User: Here is an antibody Fv designed against a bacterial UTRA domain-containing protein.

Target: MHKIDPNRTDLIEEFDAKPDGPHSHELALALNRLRIGPLKERFIVVCTKPRREWAVARMPLERGQPLDFIEGAVFDNADDASRKVFRLRWHAVTGQEVA

Starting design: VH: EVQLVESGGGLVQPGRSLRLSCTASGFDVKNYWMDWVRQAPGKGLEWVAEIGPKYLGSHTEYAESVKGRFTISRDDSKSIVYLQMNSLRTEDTALYYCTRNGQYIKDGELSLAMVVWGKGTTVTVSS VL: DIQMTQSPSSVSASVGDRVTITCRASQSISDGLNWYQQKPGKAPKLLIYKASNLESGVPSRFSGSGSGTDFTLTISSLQPEDFASYFCQQSYSDASTFGGGTKVEME

Co-folded model of the target and the binder:
């Protein structure tokens, strides 16, 4: 699978239910595609306080620059941060926003 | 060039207030963890306060010895970090440094270390 | 707050000596420990971050080790510019703390 169908909202639902897996074969392929999105839109989950806080950031294009933290993307669990990364990647690859 | 310049220190009586300023250049203060660290004459380093990046909520933390008396804040447009020091005591006498943390990511975990330091500003609390 | 106990408080040493400085945390801080050097009249300088990682520009004679509660800074062969005070700092918890410092003096 080399292209994500933006209408496959069932993949979004599957991810939300179990962000850390196990994932169906089809969702696993979609996740691999989402990870190789635009270089300017490389999103990561960062644990900013052990066991208490996770944030989503965009990796900087140049070494030595600070992380570009996404406003409002701060969570008290890693799964919600992963759900946010999934949505940001989906938008970057498909152009479609997900609630 | 990245620089931090502290100002606002001086001699004050116990119970009075001072506000320290840390003027930053060469970077955007709202993107970093910024700290105050003090050093009493002939003594070691003591962490005082920290303010985190704006997009993580500008969260503040304080050493127990200063909680309720000191307030760290930031003016993003002026590129200044402040330390408001109220109800000063003689044990607050120290050289006060402003610092900027580096951000180190390993295995998805952020760690901080104080990379950029100013020269400090001296606060003396004495009758 | 996490207490950091640093030892020794001072050490007399000669150029070429191996110097070892230790820090002990009152509870586990994983590898969340930094080491700083401070020369008289100067601001501290970061040497080691995350227990064992050398900061850019720091000579390889400096090394750090440890995890959990017990940490060590080692200077493998002391140089004249290494006579200074050294501080550990835990940055694991929200409220950071420094060790009491170690002064390395010329014998």
């Amino acid at each position: 699978m080399h292209k994500i169908d933006p209408n496959r909202t069932d993949l979004i639902e599957e991810f939300d239910a179990k962000p850390d897996g196990p994932h169906s074969h089809e969702l696993a392929l979609a996740l691999n595609r989402l990870r190789i999105g635009p270089l300017k839109e490389r999103f990561i989950v960062v644990c900013t306080k052990p066991r208490r806080e996770w944030a989503v950031a965009r990796m900087p294009l140049e070494r030595g620059q600070p992380l570009d933290f996404i406003e409002g993307a701060v969570f008290d669990n890693a799964d919600d941060a992963s759900r946010k990364v999934f949505r940001l990647r989906w938008h970057a690859v498909t152009g479609q926003e997900v609630a | 060039e990245v620089q931090l310049v502290e100002s606002g220190g001086g001699l004050v009586q116990p119970g009075r207030s001072l506000r320290l300023s840390c003027t930053a250049s060469g970077f955007d203060v709202k993107n970093y963890w910024m700290d105050w660290v003090r050093q009493a004459p002939g003594k070691g380093l003591e962490w005082v306060a920290e303010i985190g990046p704006k997009y993580l909520g500008s969260h503040t933390e304080y050493a127990e010895s200063v909680k309720g008396r000191f307030t760290i804040s930031r003016d993003d447009s002026k590129s200044i970090v402040y330390l408001q020091m109220n109800s000063l005591r003689t044990e607050d006498t120290a050289l006060y440094y402003c610092t900027r943390n580096g951000q180190y990511i390993k295995d998805g975990e952020l760690s901080l270390a104080m990379v950029v330091w100013g020269k400090g500003t001296t606060v003396t609390v004495s009758s | 707050d996490i207490q950091m106990t640093q030892s020794p408080s001072s050490v007399s040493a000669s150029v070429g000596d191996r110097v070892t400085i230790t820090c002990r945390a009152s509870q586990s801080i994983s590898d969340g420990l930094n080491w700083y050097q401070q020369k008289p009249g100067k601001a501290p300088k970061l040497l080691i971050y995350k227990a064992s990682n050398l900061e850019s520009g720091v000579p390889s004679r400096f090394s750090g080790s440890g995890s959990g509660t017990d940490f060590t800074l080692t200077i493998s062969s002391l140089q004249p510019e290494d006579f200074a005070s050294y501080f550990c700092q835990q940055s694991y918890s929200d409220a950071s703390t420094f060790g009491g410092g170690t002064k390395v003096e010329m014998e």

How does it sit on the target?

Advisor: Every structure and binding change here comes from computational prediction, not from laboratory measurement. Binder residues carry H: or L: for the heavy or light chain, target residues have no prefix, and numbering runs sequentially along each chain.

CDR-H3 lies against a target strand, where H:Gly108 and H:Leu110 form main-chain hydrogen bonds with Cys47. H:Glu109 rests against Cys47, and H:Leu110 against Thr48. Along a target loop, H:Tyr32 meets Pro66, H:Ile105 touches Leu67, and H:Gln103 hydrogen-bonds to the Leu67 backbone. H:Trp33, H:Tyr55 and H:Leu56 gather around Phe69, with H:Tyr55 also reaching Glu71. In CDR-L3, L:Tyr92 lies against Pro50 and hydrogen-bonds to Arg51, while L:Asp94 forms a salt bridge with Arg52.

User: Call the best design so far the template, and compare each round with it. Is the effect of H:L110G on affinity positive, negative, or null?

Advisor: Strongly negative, by prediction. Glycine removes the side chain that rests against Thr48, and the variant has no reliable placement on the target. It could in principle keep the main-chain bond to Cys47, so the likely costs are lost packing and a floppier CDR-H3.

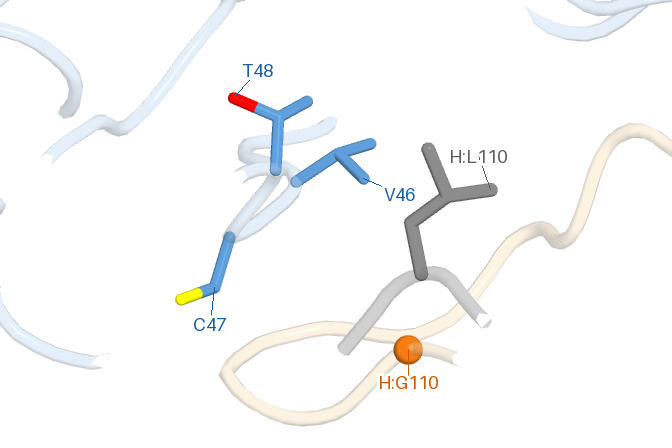
H:L110G laid onto the template's pose near Val46, Cys47 and Thr48, with the old side chain gray, the new residue orange and target residues blue. Here and below, any dashes link polar atoms that lie close in one sampled model; the description keeps to bonds found in a majority of the models.

User: Is H:L110I an upgrade over the template for binding?

Advisor: No, it's a predicted downgrade. Isoleucine matches leucine in size and greasiness, yet the binding pose becomes uncertain. It branches closer to the backbone, which may fit poorly where the main chain pairs with Cys47. The starting design remains the template.

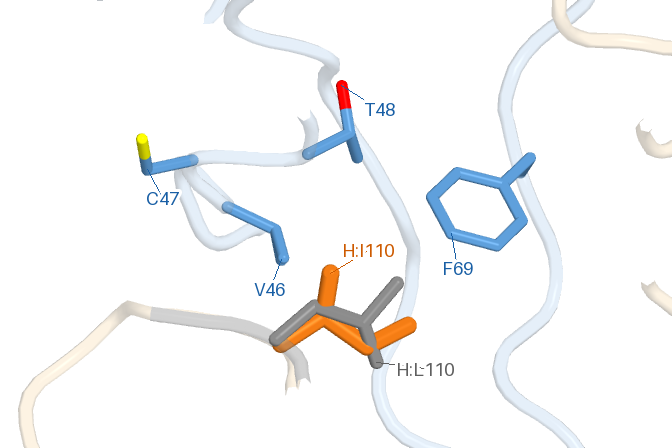
H:L110I beside target Val46, Cys47, Thr48 and Phe69.

User: If we make L:S30E, do we lose affinity?

Advisor: No, we're predicted to gain it. L:Ser30 in CDR-L1 has no steady partner, whereas the longer, negatively charged glutamate forms a salt bridge with Arg51. Elsewhere, H:Asn31 comes into contact with Pro66. Complementing this basic target loop probably explains the gain, and L:S30E enters the template.

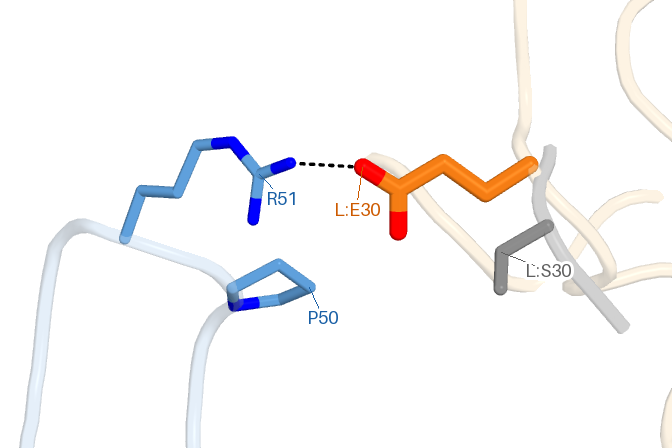
L:S30E with target Pro50 and Arg51.

User: What is the net effect on binding when the template takes H:L110Y?

Advisor: A large predicted loss. Leucine sits against Cys47 and Thr48, but with tyrosine the complex cannot be modelled with confidence. The ring may be too bulky to lie beside the strand. Taken with glycine and isoleucine, this suggests a site sensitive to both size and shape.

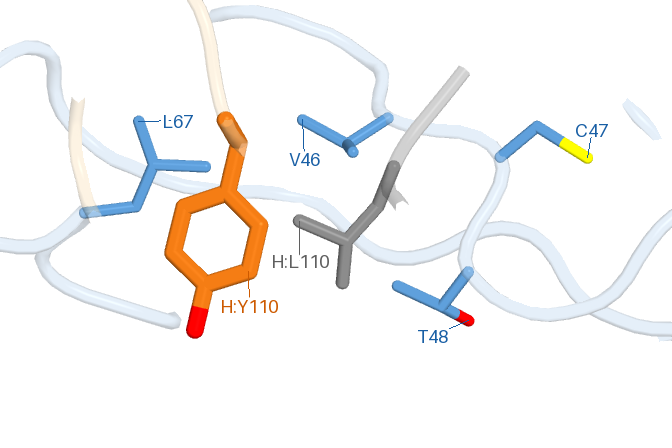
H:L110Y laid onto the template's pose, with target Val46, Cys47, Thr48 and Leu67.

User: True or false: with H:Q103R, the binder no longer binds as well as the template.

Advisor: True, it's predicted to bind far less well. In the current template, H:Gln103 of CDR-H3 leans on Pro66. The arginine variant gives no dependable pose to inspect, though a long, charged side chain is plausibly hard to accommodate against this nonpolar stretch of loop.

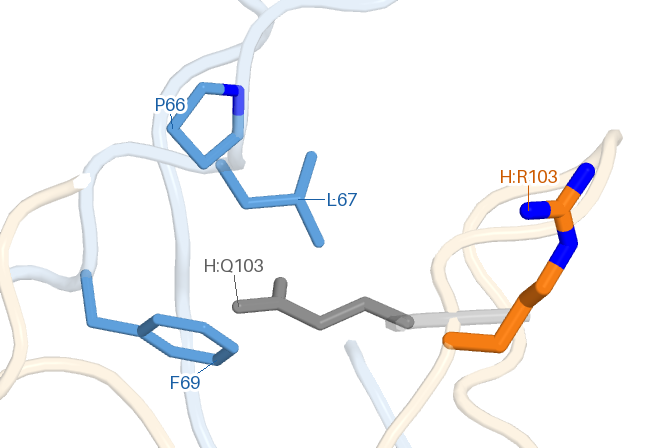
H:Q103R near target Pro66, Leu67 and Phe69.

User: Is the effect of L:D94N positive, negative, or null?

Advisor: Negative for predicted affinity. In this template L:Asp94 forms salt bridges with Lys49 and Arg52. Asparagine still touches Lys49 and hydrogen-bonds to Arg52, but the charge pairing is gone, and H:Asn31 also leaves Pro66. Since the side chains are so similar in shape, the negative charge is probably what matters.

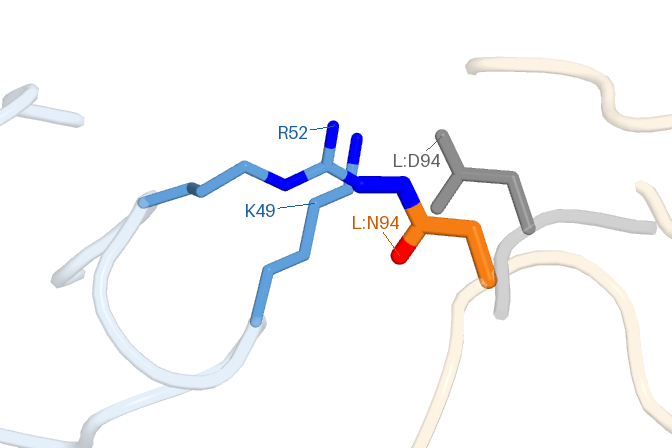
L:D94N with target Lys49 and Arg52.

User: Is H:Q103I an upgrade over the template?

Advisor: No, it's a steep downgrade in modelled binding. A hydrophobic residue might seem a natural neighbor for Pro66, but glutamine's contact there gives way to an uncertain pose. Since a neutral replacement also fares badly, charge alone cannot explain this position. Glutamine's slender shape or its amide may be needed.

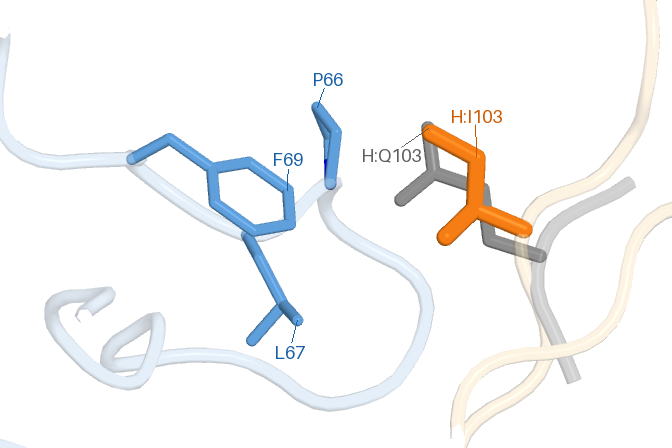
H:Q103I near target Pro66, Leu67 and Phe69.

User: If we make L:G32F, does affinity fall?

Advisor: No, predicted affinity rises. L:Gly32 in CDR-L1 makes no lasting contact, while phenylalanine reaches Pro50. Aromatic faces pair well with proline rings, so the mutation likely fills unused space with favorable packing. It joins L:S30E in the template.

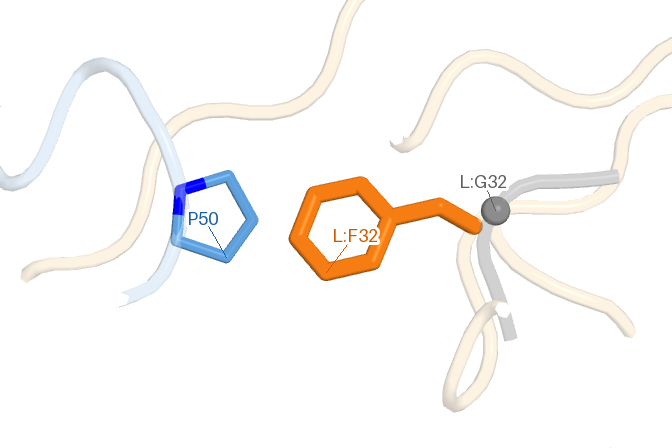
L:G32F with target Pro50.

User: What is the net effect on binding of altering the template with H:Y55K?

Advisor: A predicted net gain. H:Tyr55 in CDR-H2 lies against Phe69 and Glu71, and lysine keeps those contacts while adding a salt bridge to Asp68. Its hydrocarbon stem can apparently stand in for the ring, and its positive tip suits this acidic part of the loop. The mutation is carried forward.

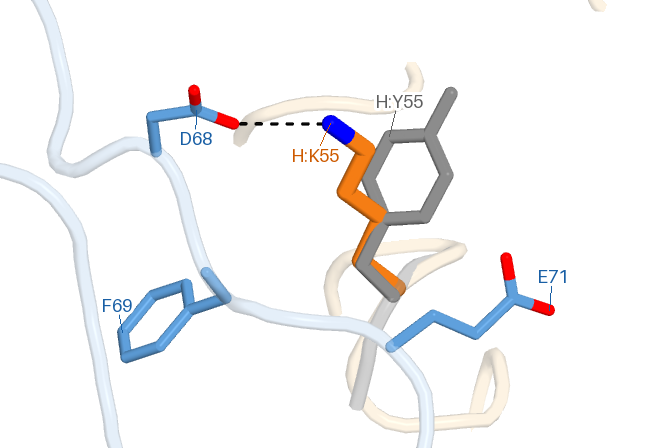
H:Y55K with target Asp68, Phe69 and Glu71.

User: True or false: with H:G52T, binding falls short of the template's.

Advisor: False; it's expected to bind about as well. Neither glycine nor threonine at this CDR-H2 position holds a contact with the target. There seems to be room for a small side chain but nothing for it to engage, so the template keeps glycine.

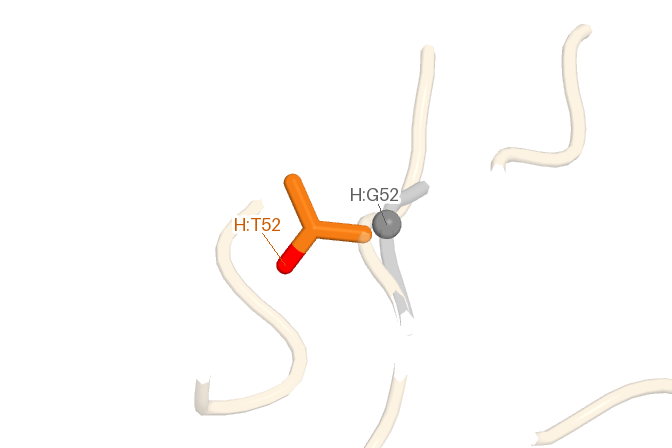
H:G52T, with no target residue close enough to be drawn.

User: Is the effect of H:I105Y on affinity positive, negative, or null?

Advisor: Essentially null in the prediction, although the contacts shift. H:Ile105 in CDR-H3 touches Leu67, whereas tyrosine lies against Ile44 and Val46 and hydrogen-bonds to the Val45 backbone. Meanwhile H:Leu110 trades Thr48 for Val46, and H:Asn31 loses Pro66. The gains and losses appear to cancel, and isoleucine stays.

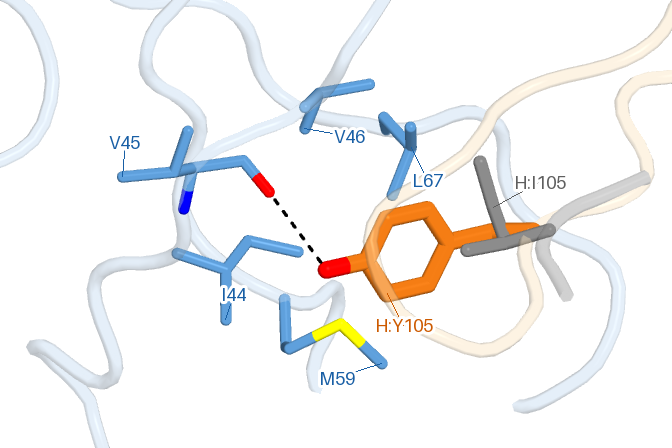
H:I105Y among target Ile44, Val45, Val46, Met59 and Leu67.

User: Is H:W33L an upgrade for binding?

Advisor: No, it's a computed downgrade. H:Trp33 in CDR-H1 rests against Phe69, and leucine makes no stable contact in its place. Being hydrophobic seems insufficient here: the position probably needs the reach and broad face of the indole ring.

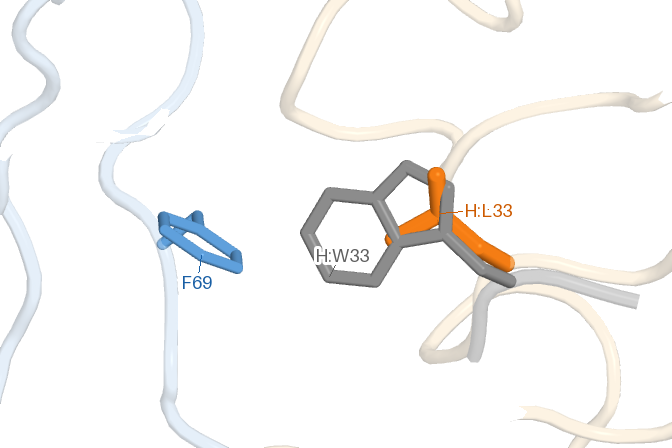
H:W33L with target Phe69.

User: If we make H:Q103Y in this round, do we lose affinity?

Advisor: Yes, predicted affinity falls. In the present template, glutamine touches Pro66 and hydrogen-bonds to the Leu67 backbone. Tyrosine spreads across Pro66, Leu67 and Phe69 but lacks that bond, and the wider packing apparently fails to compensate. With arginine and isoleucine also losing, the amide looks like the best match tried.

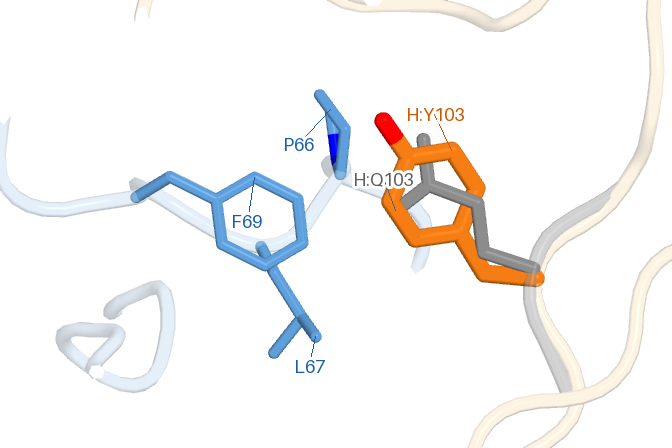
H:Q103Y near target Pro66, Leu67 and Phe69.

User: What is the net effect on binding when the template becomes the L:F32W variant?

Advisor: No appreciable net effect is predicted. Tryptophan covers Pro50 as phenylalanine does. Elsewhere H:Leu110 picks up Val46 and Leu67, and L:Asp94 adds packing against Lys49, while H:Asn31 slips off Pro66. The larger ring seems tolerated without adding an advantage, so phenylalanine remains.

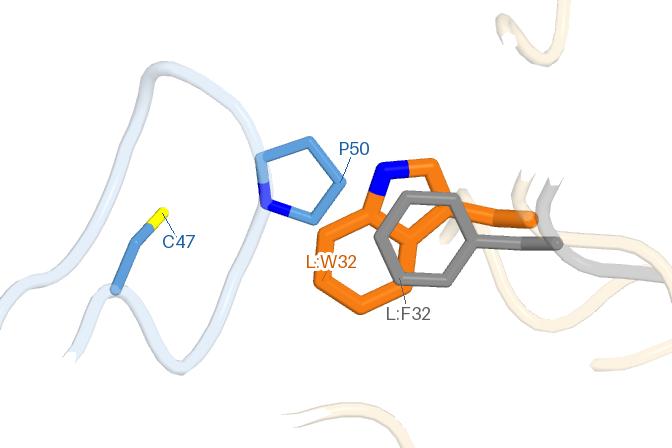
L:F32W with target Cys47 and Pro50.

User: True or false: with L:F32V, the binder no longer holds the target as well as the template does.

Advisor: True, its modelled binding is weaker. Valine loses phenylalanine's contact with Pro50 and finds no other steady partner. Phenylalanine and tryptophan span the gap while glycine and valine don't, which points to a need for a large, probably aromatic, side chain.

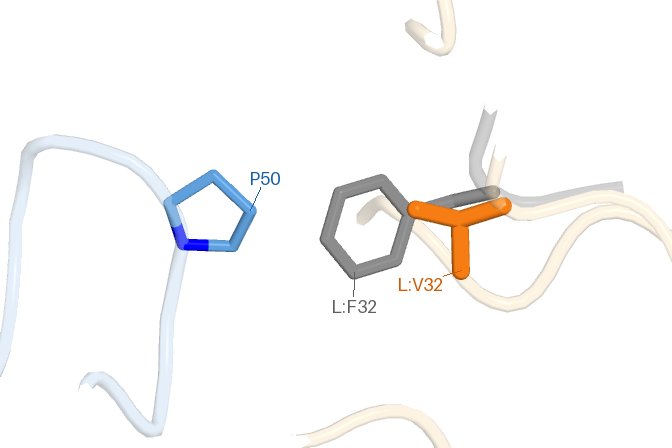
L:F32V with target Pro50.

User: Is the effect of H:K55F on affinity positive, negative, or null?

Advisor: Negative, according to the prediction. Phenylalanine preserves the contacts with Phe69 and Glu71 but gives up the salt bridge to Asp68. Tyrosine and phenylalanine both touch the same residues and both trail lysine, strengthening the inference that its advantage comes from charge.

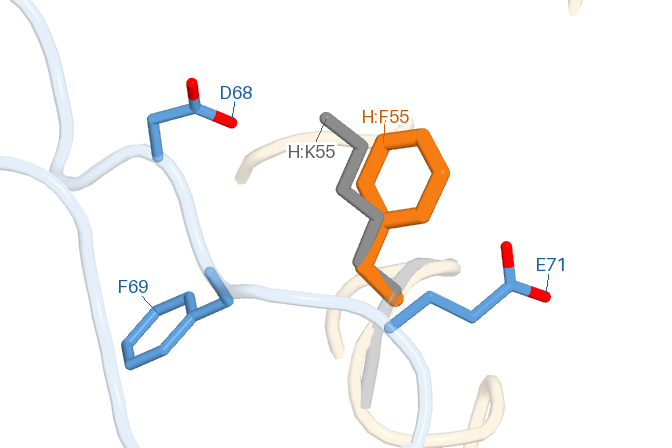
H:K55F with target Asp68, Phe69 and Glu71.

User: Is H:E109D an upgrade over the template?

Advisor: No, it's a downgrade in predicted binding. H:Glu109 only grazes Cys47 and Pro50, and the shorter aspartate has no consistent contact, a local change that explains little. Further along CDR-H3, however, H:Gln103 loses Pro66 and its bond to the Leu67 backbone, and H:Ile105 leaves Leu67. New contacts of H:Trp33 with Thr48, H:Pro53 with Phe69 and H:Leu56 with Ala55 seem not to make up for this. Glutamate may help set how the loop sits, and it stays.

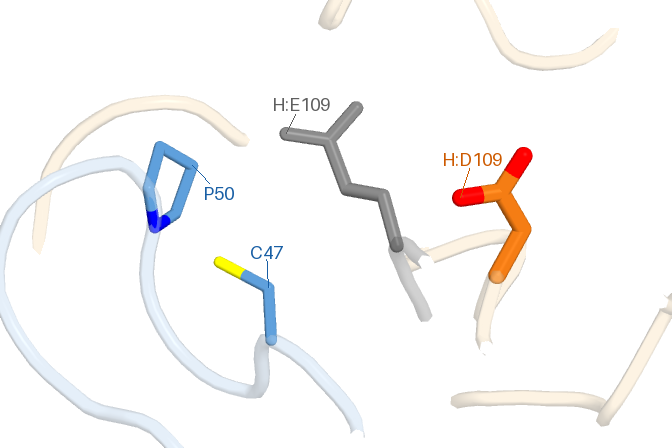
H:E109D with target Cys47 and Pro50.

User: Which design comes out best overall?

Advisor: The one carrying L:S30E, L:G32F and H:Y55K. It is predicted to bind far better than the starting design, and its interface is modelled with confidence.

Its sequence is: VH: EVQLVESGGGLVQPGRSLRLSCTASGFDVKNYWMDWVRQAPGKGLEWVAEIGPKKLGSHTEYAESVKGRFTISRDDSKSIVYLQMNSLRTEDTALYYCTRNGQYIKDGELSLAMVVWGKGTTVTVSS VL: DIQMTQSPSSVSASVGDRVTITCRASQSIEDFLNWYQQKPGKAPKLLIYKASNLESGVPSRFSGSGSGTDFTLTISSLQPEDFASYFCQQSYSDASTFGGGTKVEME

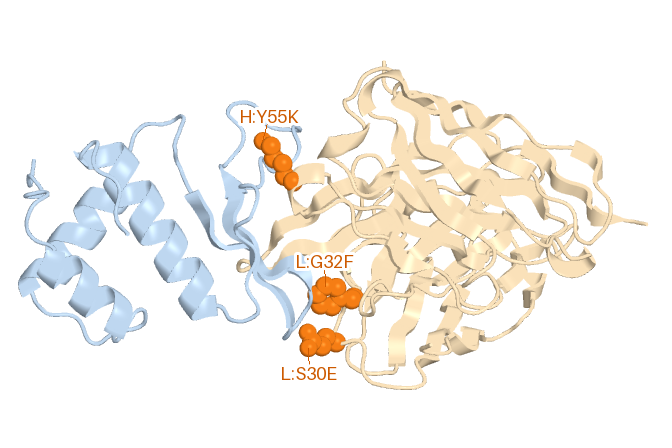
The whole final complex, with the target pale blue, the binder pale orange and the side chains that differ from the start as orange spheres.

User: So what does this target want from a binder?

Advisor: The predictions favor a CDR-H3 that pairs its backbone with Cys47 through H:Gly108 and H:Leu110. Leucine is preferred at H:110 over smaller, differently branched or aromatic replacements, and glutamine at H:103, where it can hydrogen-bond to the Leu67 backbone. H:109 does better as glutamate than as aspartate, while H:105 accepts isoleucine or tyrosine.

Around that core, they favor complementary charges: acidic L:Glu30 facing Arg51, acidic L:Asp94 facing Lys49 and Arg52, and basic H:Lys55 facing Asp68. They also favor large rings against the target's own rings, with H:Trp33 on Phe69 and phenylalanine or tryptophan at L:32 on Pro50.

The changes to avoid are neutralizing those charges, shrinking those aromatics, and assuming that a conservative swap in CDR-H3 is harmless, since even a shifted branch or a slightly shorter side chain there lowers predicted binding.